Nanobody variants against an XRE family transcriptional regulator

The target was an XRE family transcriptional regulator from Enterobacterales.

Target sequence: MEPFNFKQFWLGMSKDERDAFAEEAGTTAHYIMTHTQRKTRMPKKRFIDQLFKACKKRKPNLTKQELVLFFY

Starting nanobody, numbered sequentially rather than by an antibody scheme: QVQLVETGGGLVQAGGSLRLSCAASGSISSLDFVGWFRQAPGKEREFVATIFLIDGGTYYADSVKGRFTISRDNGKNMVYLQMHSLKPEDTAIYYCAADDGGGPLDPGLIDYWGQGTQVTVSS

The two are predicted to dock like this:
Amino acid sequence: MEPFNFKQFWLGMSKDERDAFAEEAGTTAHYIMTHTQRKTRMPKKRFIDQLFKACKKRKPNLTKQELVLFFY
Amino acid sequence: QVQLVETGGGLVQAGGSLRLSCAASGSISSLDFVGWFRQAPGKEREFVATIFLIDGGTYYADSVKGRFTISRDNGKNMVYLQMHSLKPEDTAIYYCAADDGGGPLDPGLIDYWGQGTQVTVSS
């Protein structure tokens, strides 16, 4: 199983799309740009759950395990 | 563990100003952000402002942009919310909030909270 490339997915969005995605995940585009896509730390489970819900809306085939693997 | 203590709340007339302070202590070196939420009677706790500790970046709810400013001291142990042009709808209990995770906008994602300080804006 290959990890989902969250970094490519995130950086490929427009500013408006990134702002909307981040808000849906309960965070800011600044936090995702600074920490999440760079993997500076392992996200808490509650935050991974919110990221997955936002990702799934845009990538219906995505599984939570594929997203989790990005951070390992 | 992290302890947060708010001070500076009070009664002020519409158009007035207040400055809230949040003192952070404990295991604060790992925090990603410190911010403010507020809760009016009968309403949900809502996001107001946050400051990110790594670079000082700030983010504000639309309802307070241009009126409120979040800042921190050089020691990173105090965070301030300077409130100007206060309106009756700003009346609420204001909570300092902090976390070492990714969710400064959602109270369900935040583990550390102060006890709150009342801000009352009279007409």

None of these binders was made or assayed, so every structure and binding effect described here is a prediction.

The first variant carried P104E in CDR3, where the binder's proline had rested against target Thr27. The result was a large predicted gain. Glu104 hydrogen-bonded to target Thr27 and Thr28, including the backbone of Thr28, packed against both and Tyr31, and formed a backbone-to-backbone bond with target Gly26. Binder Gly102 lost its bond to Thr27, and binder Leu109 its contact with Gly26. The carboxylate probably suited this target loop because it could accept hydrogen bonds that a proline side chain cannot. This variant became the current lead.

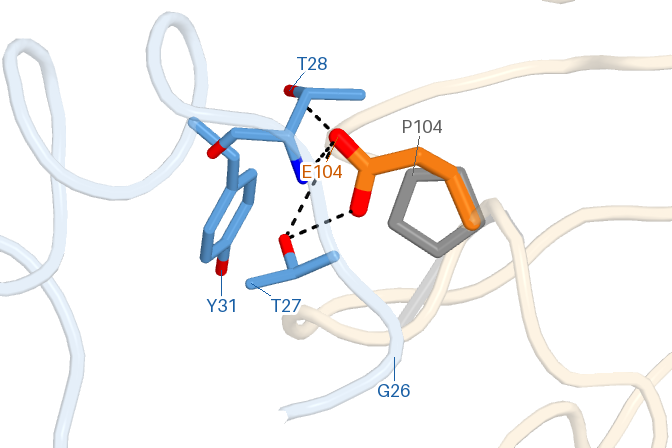
P104E beside target Gly26, Thr27, Thr28 and Tyr31, with the old side chain in gray, the new one in orange and target residues in blue. Dashes in these pictures mark polar contacts in a single prediction; the description keeps to bonds found in a majority of the models.

G102Y and G108A replaced two CDR3 glycines whose backbones, in the current lead, bonded to target Tyr31 and Arg46, respectively. The predicted effect was strongly negative. The nanobody could no longer be placed reliably on the target. Added side chains may have crowded the interface or distorted the loop, but the two mutations' effects could not be separated.

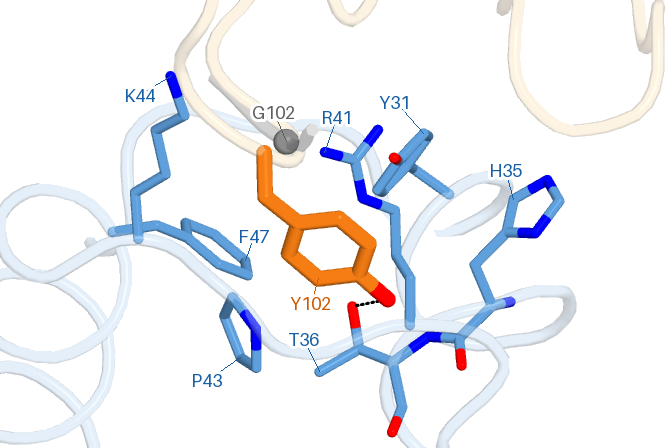
G102Y with surrounding target residues, including Tyr31, His35, Arg41 and Lys44.

D106N removed the charge from a CDR3 aspartate that lay against target Gly26. Predicted binding was essentially unchanged, and the current lead was kept. Asn106 only grazed Gly26, which suggested that neither the charge nor close packing at this position mattered much.

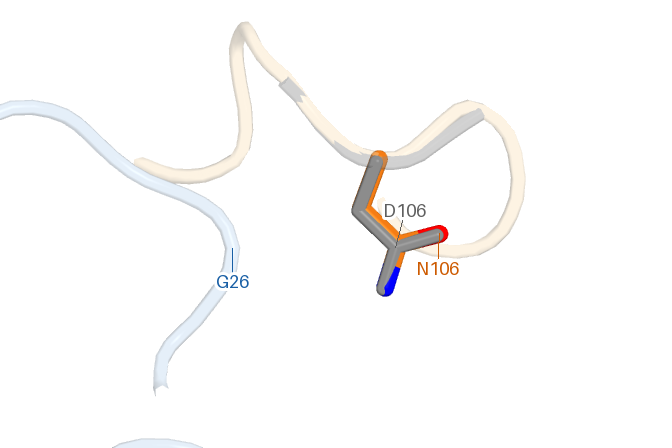
D106N next to target Gly26.

G108L put a bulky side chain on the CDR3 glycine whose backbone bonded to target Arg46. A large predicted loss followed. Leu108 kept that bond, but binder Glu104 stopped packing on target Tyr31. Glycine can adopt backbone angles that other residues resist, so the replacement may have altered the shape of the wider loop.

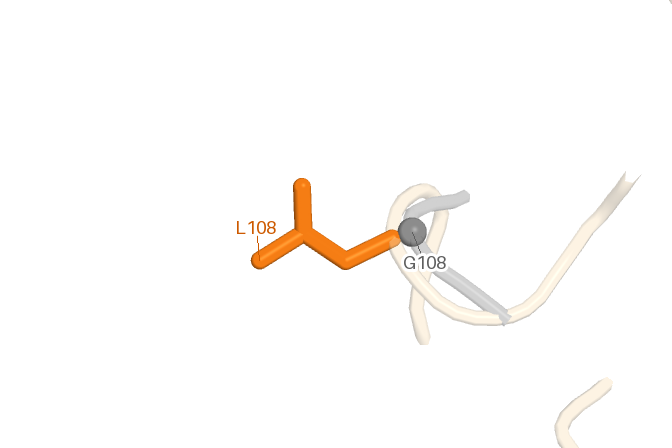
G108L, with no target residue near enough to be drawn.

The next variant combined S30G in CDR1 with L105V in CDR3. Binder Ser30 had only brushed target Arg41, while binder Leu105 lay across target Gly26, Thr27 and Thr28 and bonded to Gly26 backbone to backbone. The pair produced a large predicted loss, with no dependable model of the complex. Valine, shorter and branched closer to the backbone, may have fitted this target loop poorly, although greater flexibility in CDR1 could also have contributed.

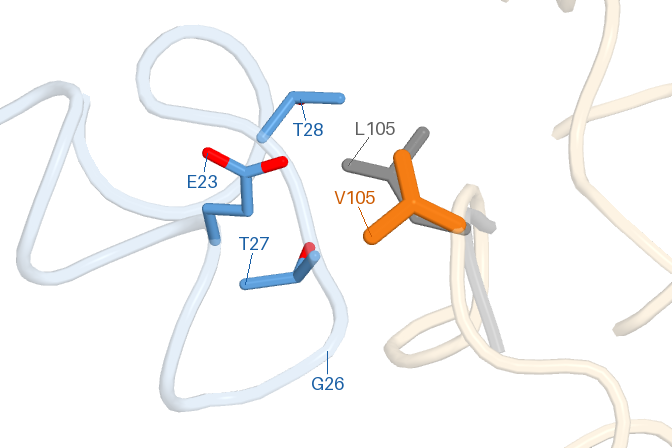
L105V with target Glu23, Gly26, Thr27 and Thr28.

G103L changed a CDR3 glycine in glancing contact with target Gly26, Thr27 and Phe47. Its predicted effect was strongly negative, and the binding orientation became uncertain. Despite its light contacts, the glycine may have occupied a spot with no room for a side chain, or allowed a turn that positioned binder Glu104.

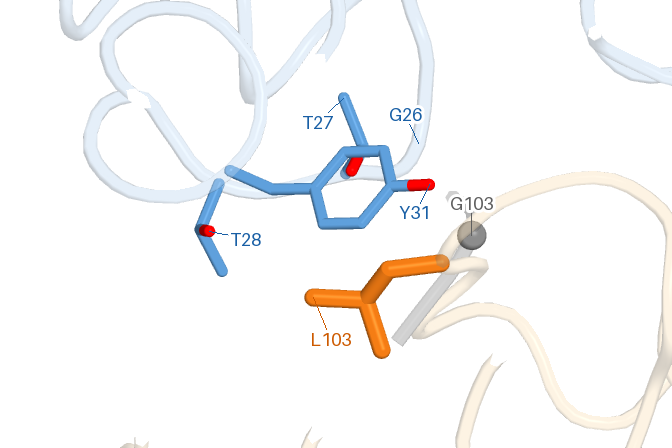
G103L with target Gly26, Thr27, Thr28 and Tyr31.

S29F placed an aromatic ring in CDR1, at a serine with no consistent contact with the target. It gave a predicted gain. Phe29 made no lasting contact either, so the interface contacts did not explain the result. The mutation joined P104E in the current lead.

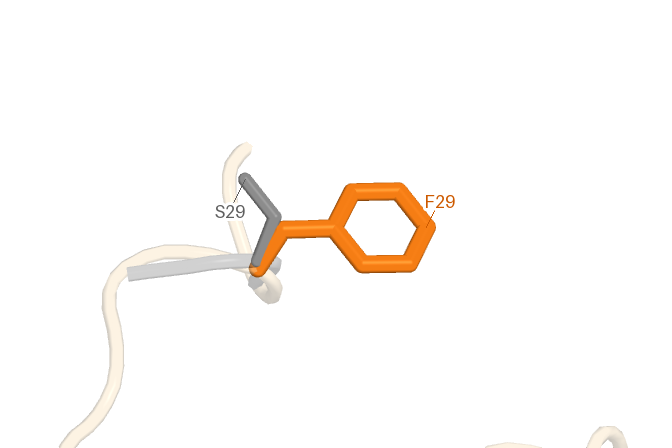
S29F, with no target residue within drawing range.

S30P was paired with D111F. Binder Ser30 sat at the edge of contact with target Arg41, and Asp111 in CDR3 formed salt bridges with target Lys44 and Arg46. Together they caused a large predicted loss. Pro30 still skimmed Arg41, Phe111 only just reached Lys44, and binder Asp106 came away from target Gly26. Depriving the target's basic residues of an acidic partner was a plausible cause, though proline may also have strained CDR1.

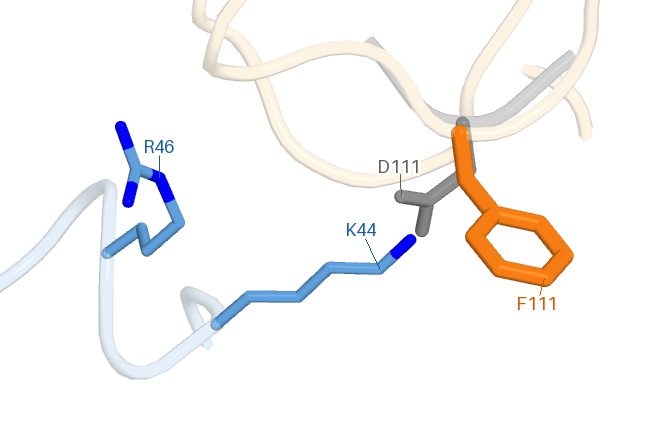
D111F with target Lys44 and Arg46.

S30A and F52W changed the same CDR1 serine near target Arg41 and a CDR2 phenylalanine that packed against target Thr28, His30 and Tyr31. The predicted effect was negative by a wide margin. Ala30 made a backbone bond to Arg41, while Trp52 kept Thr28 and His30 but lost Tyr31. Binder Glu104 lost its backbone bond to target Gly26 and its packing on Thr27, and binder Leu109 took over from Leu105 in packing on Gly26. The larger ring may have displaced CDR3, but it was not tested alone.

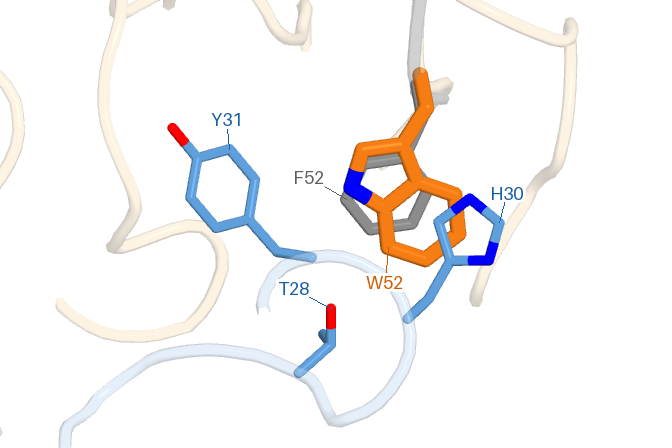
F52W with target Thr28, His30 and Tyr31.

Another variant joined F52L with D106N. Binder Phe52 had rested on target Thr28, His30 and Tyr31, and binder Asp106 on target Gly26. The outcome was a predicted gain. Leu52 settled along the target helix at His30, Tyr31, Thr34 and His35, and Asn106 stayed on Gly26. Binder Asp55 gained packing on target His30 and binder Leu105 on target Glu23, while binder Glu104 gave up packing on target Thr27. Because D106N alone had been neutral earlier, the leucine was the likelier cause, perhaps fitting the helix better than a rigid ring. Both mutations entered the current lead.

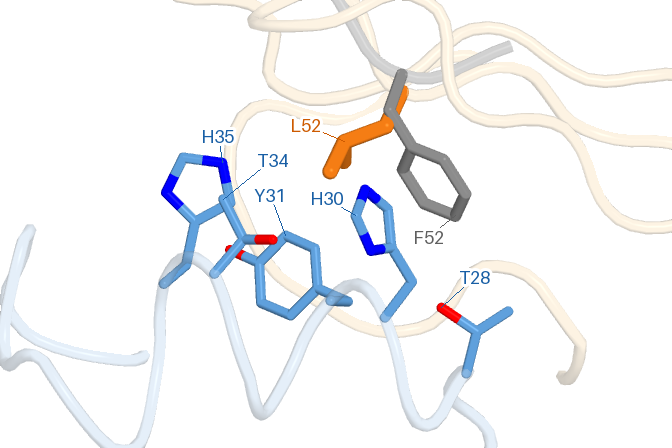
F52L with target Thr28, His30, Tyr31, Thr34 and His35.

L105K and L109G replaced two CDR3 leucines. Leu105 had contacted target Glu23, Gly26 and Thr27, and Leu109 target Arg46, Phe47 and Gln50. This variant showed a large predicted loss. Lys105 formed a salt bridge with Glu23 and kept the backbone bond to Gly26, but Gly109 retained only a faint contact with Arg46. The backbone bonds from binder Asp100 to target Arg41 and from binder Gly102 to target Tyr31 also disappeared. The new charge pair apparently could not make up for the lost packing and hydrogen bonds.

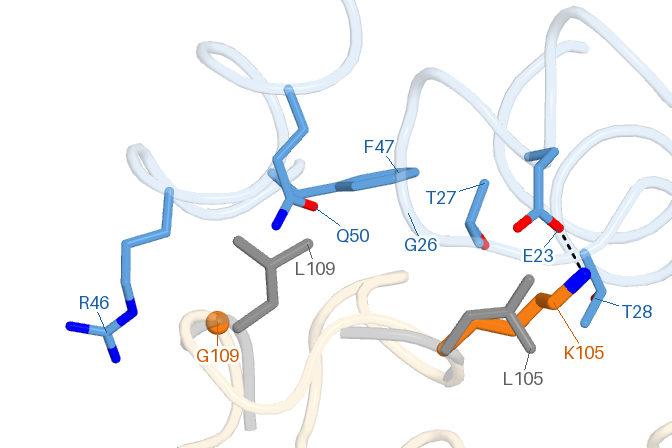
L105K and L109G with target residues including Glu23, Gly26, Arg46, Phe47 and Gln50.

G57A came with E104V. Gly57 in CDR2 had lightly touched target His30, while binder Glu104 hydrogen-bonded to target Gly26, Thr27 and Thr28 and packed on Thr28 and Tyr31. The predicted effect was strongly negative. Ala57 packed against His30, and Val104 kept the Gly26 backbone bond and Tyr31 contact but lost the bonds to the threonines. Among other shifts, binder Leu52 left target Thr34 and His35. Valine's side chain cannot hydrogen-bond, which probably mattered, though a contribution from G57A could not be excluded.

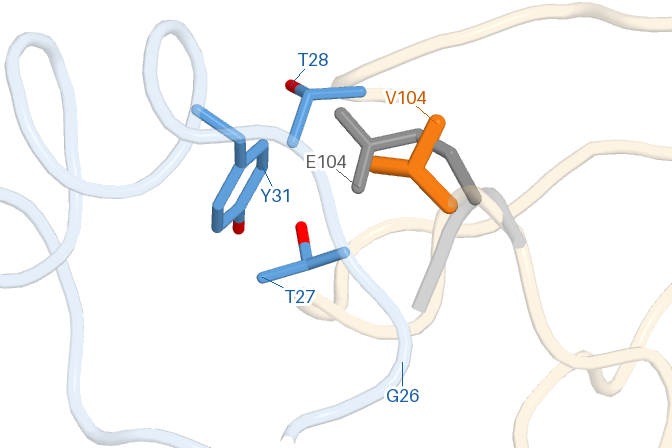
E104V with target Gly26, Thr27, Thr28 and Tyr31.

D32N neutralized a CDR1 aspartate that hydrogen-bonded to target Tyr31, packed on Tyr31 and His35, and formed a salt bridge with target Arg41. It led to a predicted loss. Asn32 hydrogen-bonded to and packed against both Tyr31 and Arg41, but the salt bridge and His35 contact were gone, as was the backbone bond from binder Asp100 to Arg41. Since the two side chains are nearly the same size, the charge was likely what counted.

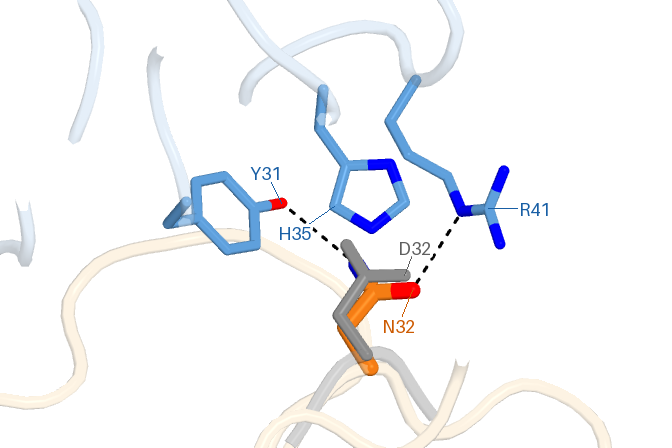
D32N with target Tyr31, His35 and Arg41.

L52D introduced a carboxylate where the binder's leucine lay along target His30, Tyr31, Thr34 and His35. The predicted loss was large, and no trustworthy binding arrangement emerged. This face of the target helix seemed to need a nonpolar partner, probably because stripping water from a charged group there was too costly.

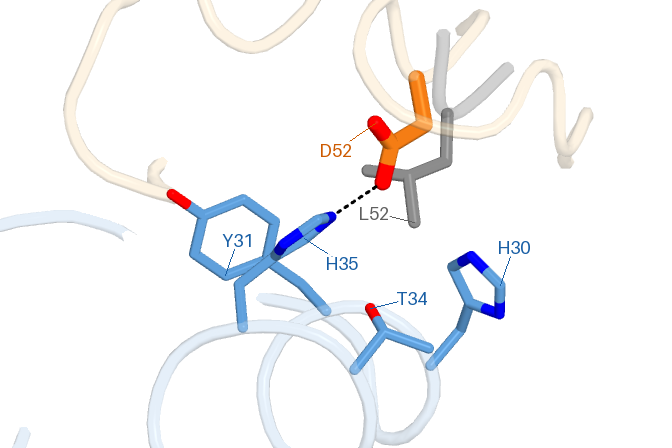
L52D with target His30, Tyr31, Thr34 and His35.

G103S and I110T altered two CDR3 residues with marginal contacts, Gly103 with target Gly26, Thr27 and Phe47, and Ile110 with target Arg46. Their combined predicted effect was strongly negative. Ser103 only skimmed Gly26 and Phe47, and Thr110 had no stable contact. Binder Glu104 lost its hydrogen bond to Thr27, which bonded to the backbone of binder Gly102 instead. Binder Asp32 and Asp100 also lost contacts with target His35 and Arg41, respectively. This fitted a need for glycine at 103, although Ile110 may have helped support the loop.

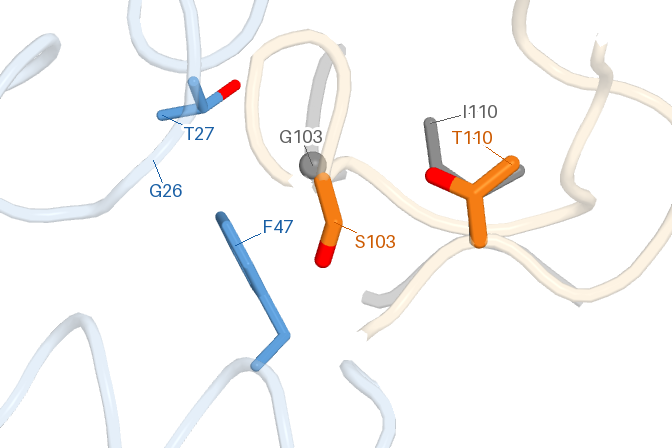
G103S and I110T with target Gly26, Thr27 and Phe47.

L109Q put a polar amide in place of the CDR3 leucine that sat against target Arg46, Phe47 and Gln50. There was a large predicted loss. Gln109 held on to Arg46 alone, and binder Asn106 no longer packed on target Gly26. The patch around the Phe47 ring appeared to favor a hydrophobic side chain, in keeping with the variant that contained L109G.

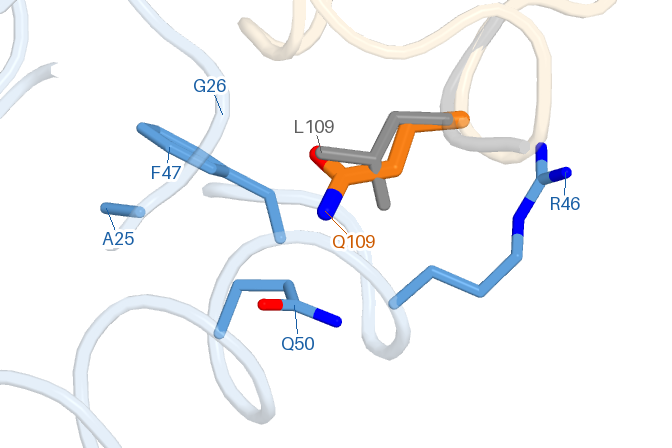
L109Q with target Ala25, Gly26, Arg46, Phe47 and Gln50.

G103Q added a long polar side chain to the CDR3 glycine bordering target Gly26, Thr27 and Phe47. The mutation brought a large predicted loss. Gln103 made only tenuous contacts with target Gly26, Arg46 and Phe47. The backbone bond of binder Gly102 moved from target Tyr31 to Thr27, and binder Asp32 and Asn106 lost their packing on target His35 and Gly26. Every replacement tried at 103 had fared poorly, pointing to space or backbone geometry more than polarity.

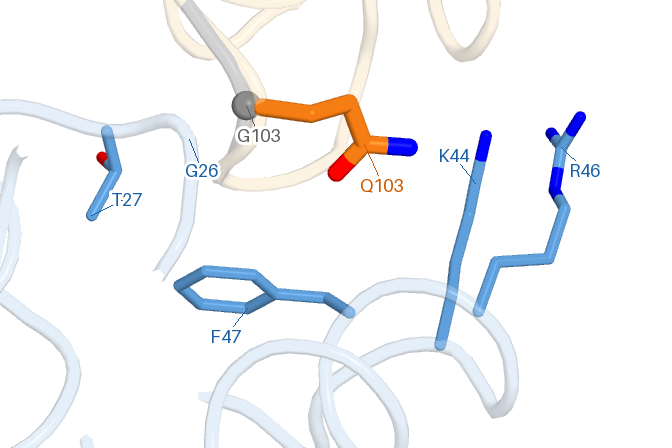
G103Q with target Gly26, Thr27, Lys44, Arg46 and Phe47.

D32T was combined with G101M. Binder Asp32 had engaged target Tyr31, His35 and Arg41, and Gly101 in CDR3 had just reached Tyr31. The predicted effect was strongly negative. Thr32 kept only its packing on Tyr31, while Met101 found new contacts with target Met42, Pro43 and Lys44. Binder Leu52 pulled away from target Tyr31, Thr34 and His35. The added packing seemingly did not offset the missing salt bridge and looser hold on the helix, though neither mutation was examined alone.

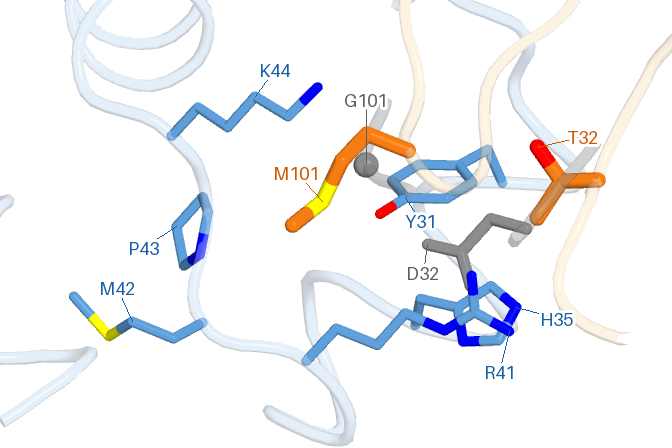
D32T and G101M with target Tyr31, His35, Arg41, Met42, Pro43 and Lys44.

The best design overall carried S29F, F52L, P104E and D106N. It showed a large predicted gain over the starting nanobody, and its interface was modelled with confidence.

Final sequence: QVQLVETGGGLVQAGGSLRLSCAASGSIFSLDFVGWFRQAPGKEREFVATILLIDGGTYYADSVKGRFTISRDNGKNMVYLQMHSLKPEDTAIYYCAADDGGGELNPGLIDYWGQGTQVTVSS

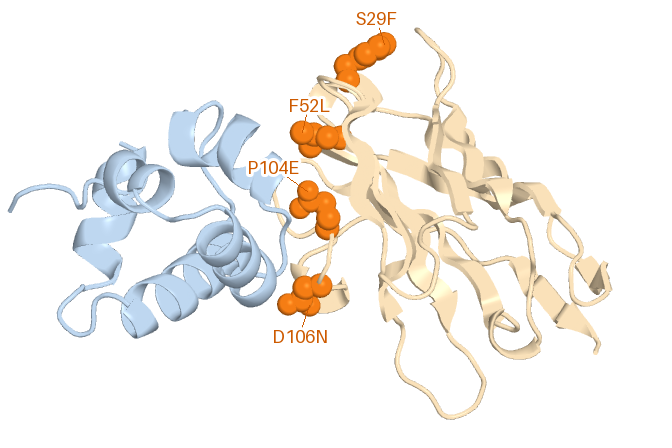
The whole final complex, with the target in pale blue, the binder in pale orange and the side chains that differ from the start as orange spheres.

Overall, the predictions favored a binder that gripped the target's Gly26 to Thr28 loop with a hydrogen-bonding glutamate at 104, supported by the backbone and packing of binder Leu105. They favored leucine at binder position 52 against the target's His30 to His35 helix, and at 109 against target Arg46, Phe47 and Gln50. Acidic binder residues met the target's basic patch: Asp32 paired with Arg41, Asp99 and Asp100 with Lys44, and Asp111 with Lys44 and Arg46, although only Asp32 was probed alone. Binder Phe29 was preferred for no evident reason, and position 106 accepted either aspartate or asparagine. The predictions argued against adding side chains at binder Gly103 or Gly108, placing a charge at 52 or a polar group at 109, and neutralizing Asp32. With less certainty, because the mutations came in pairs, they also disfavored tryptophan at 52, bulky residues at 101 and 102, and replacing Leu105 or Asp111.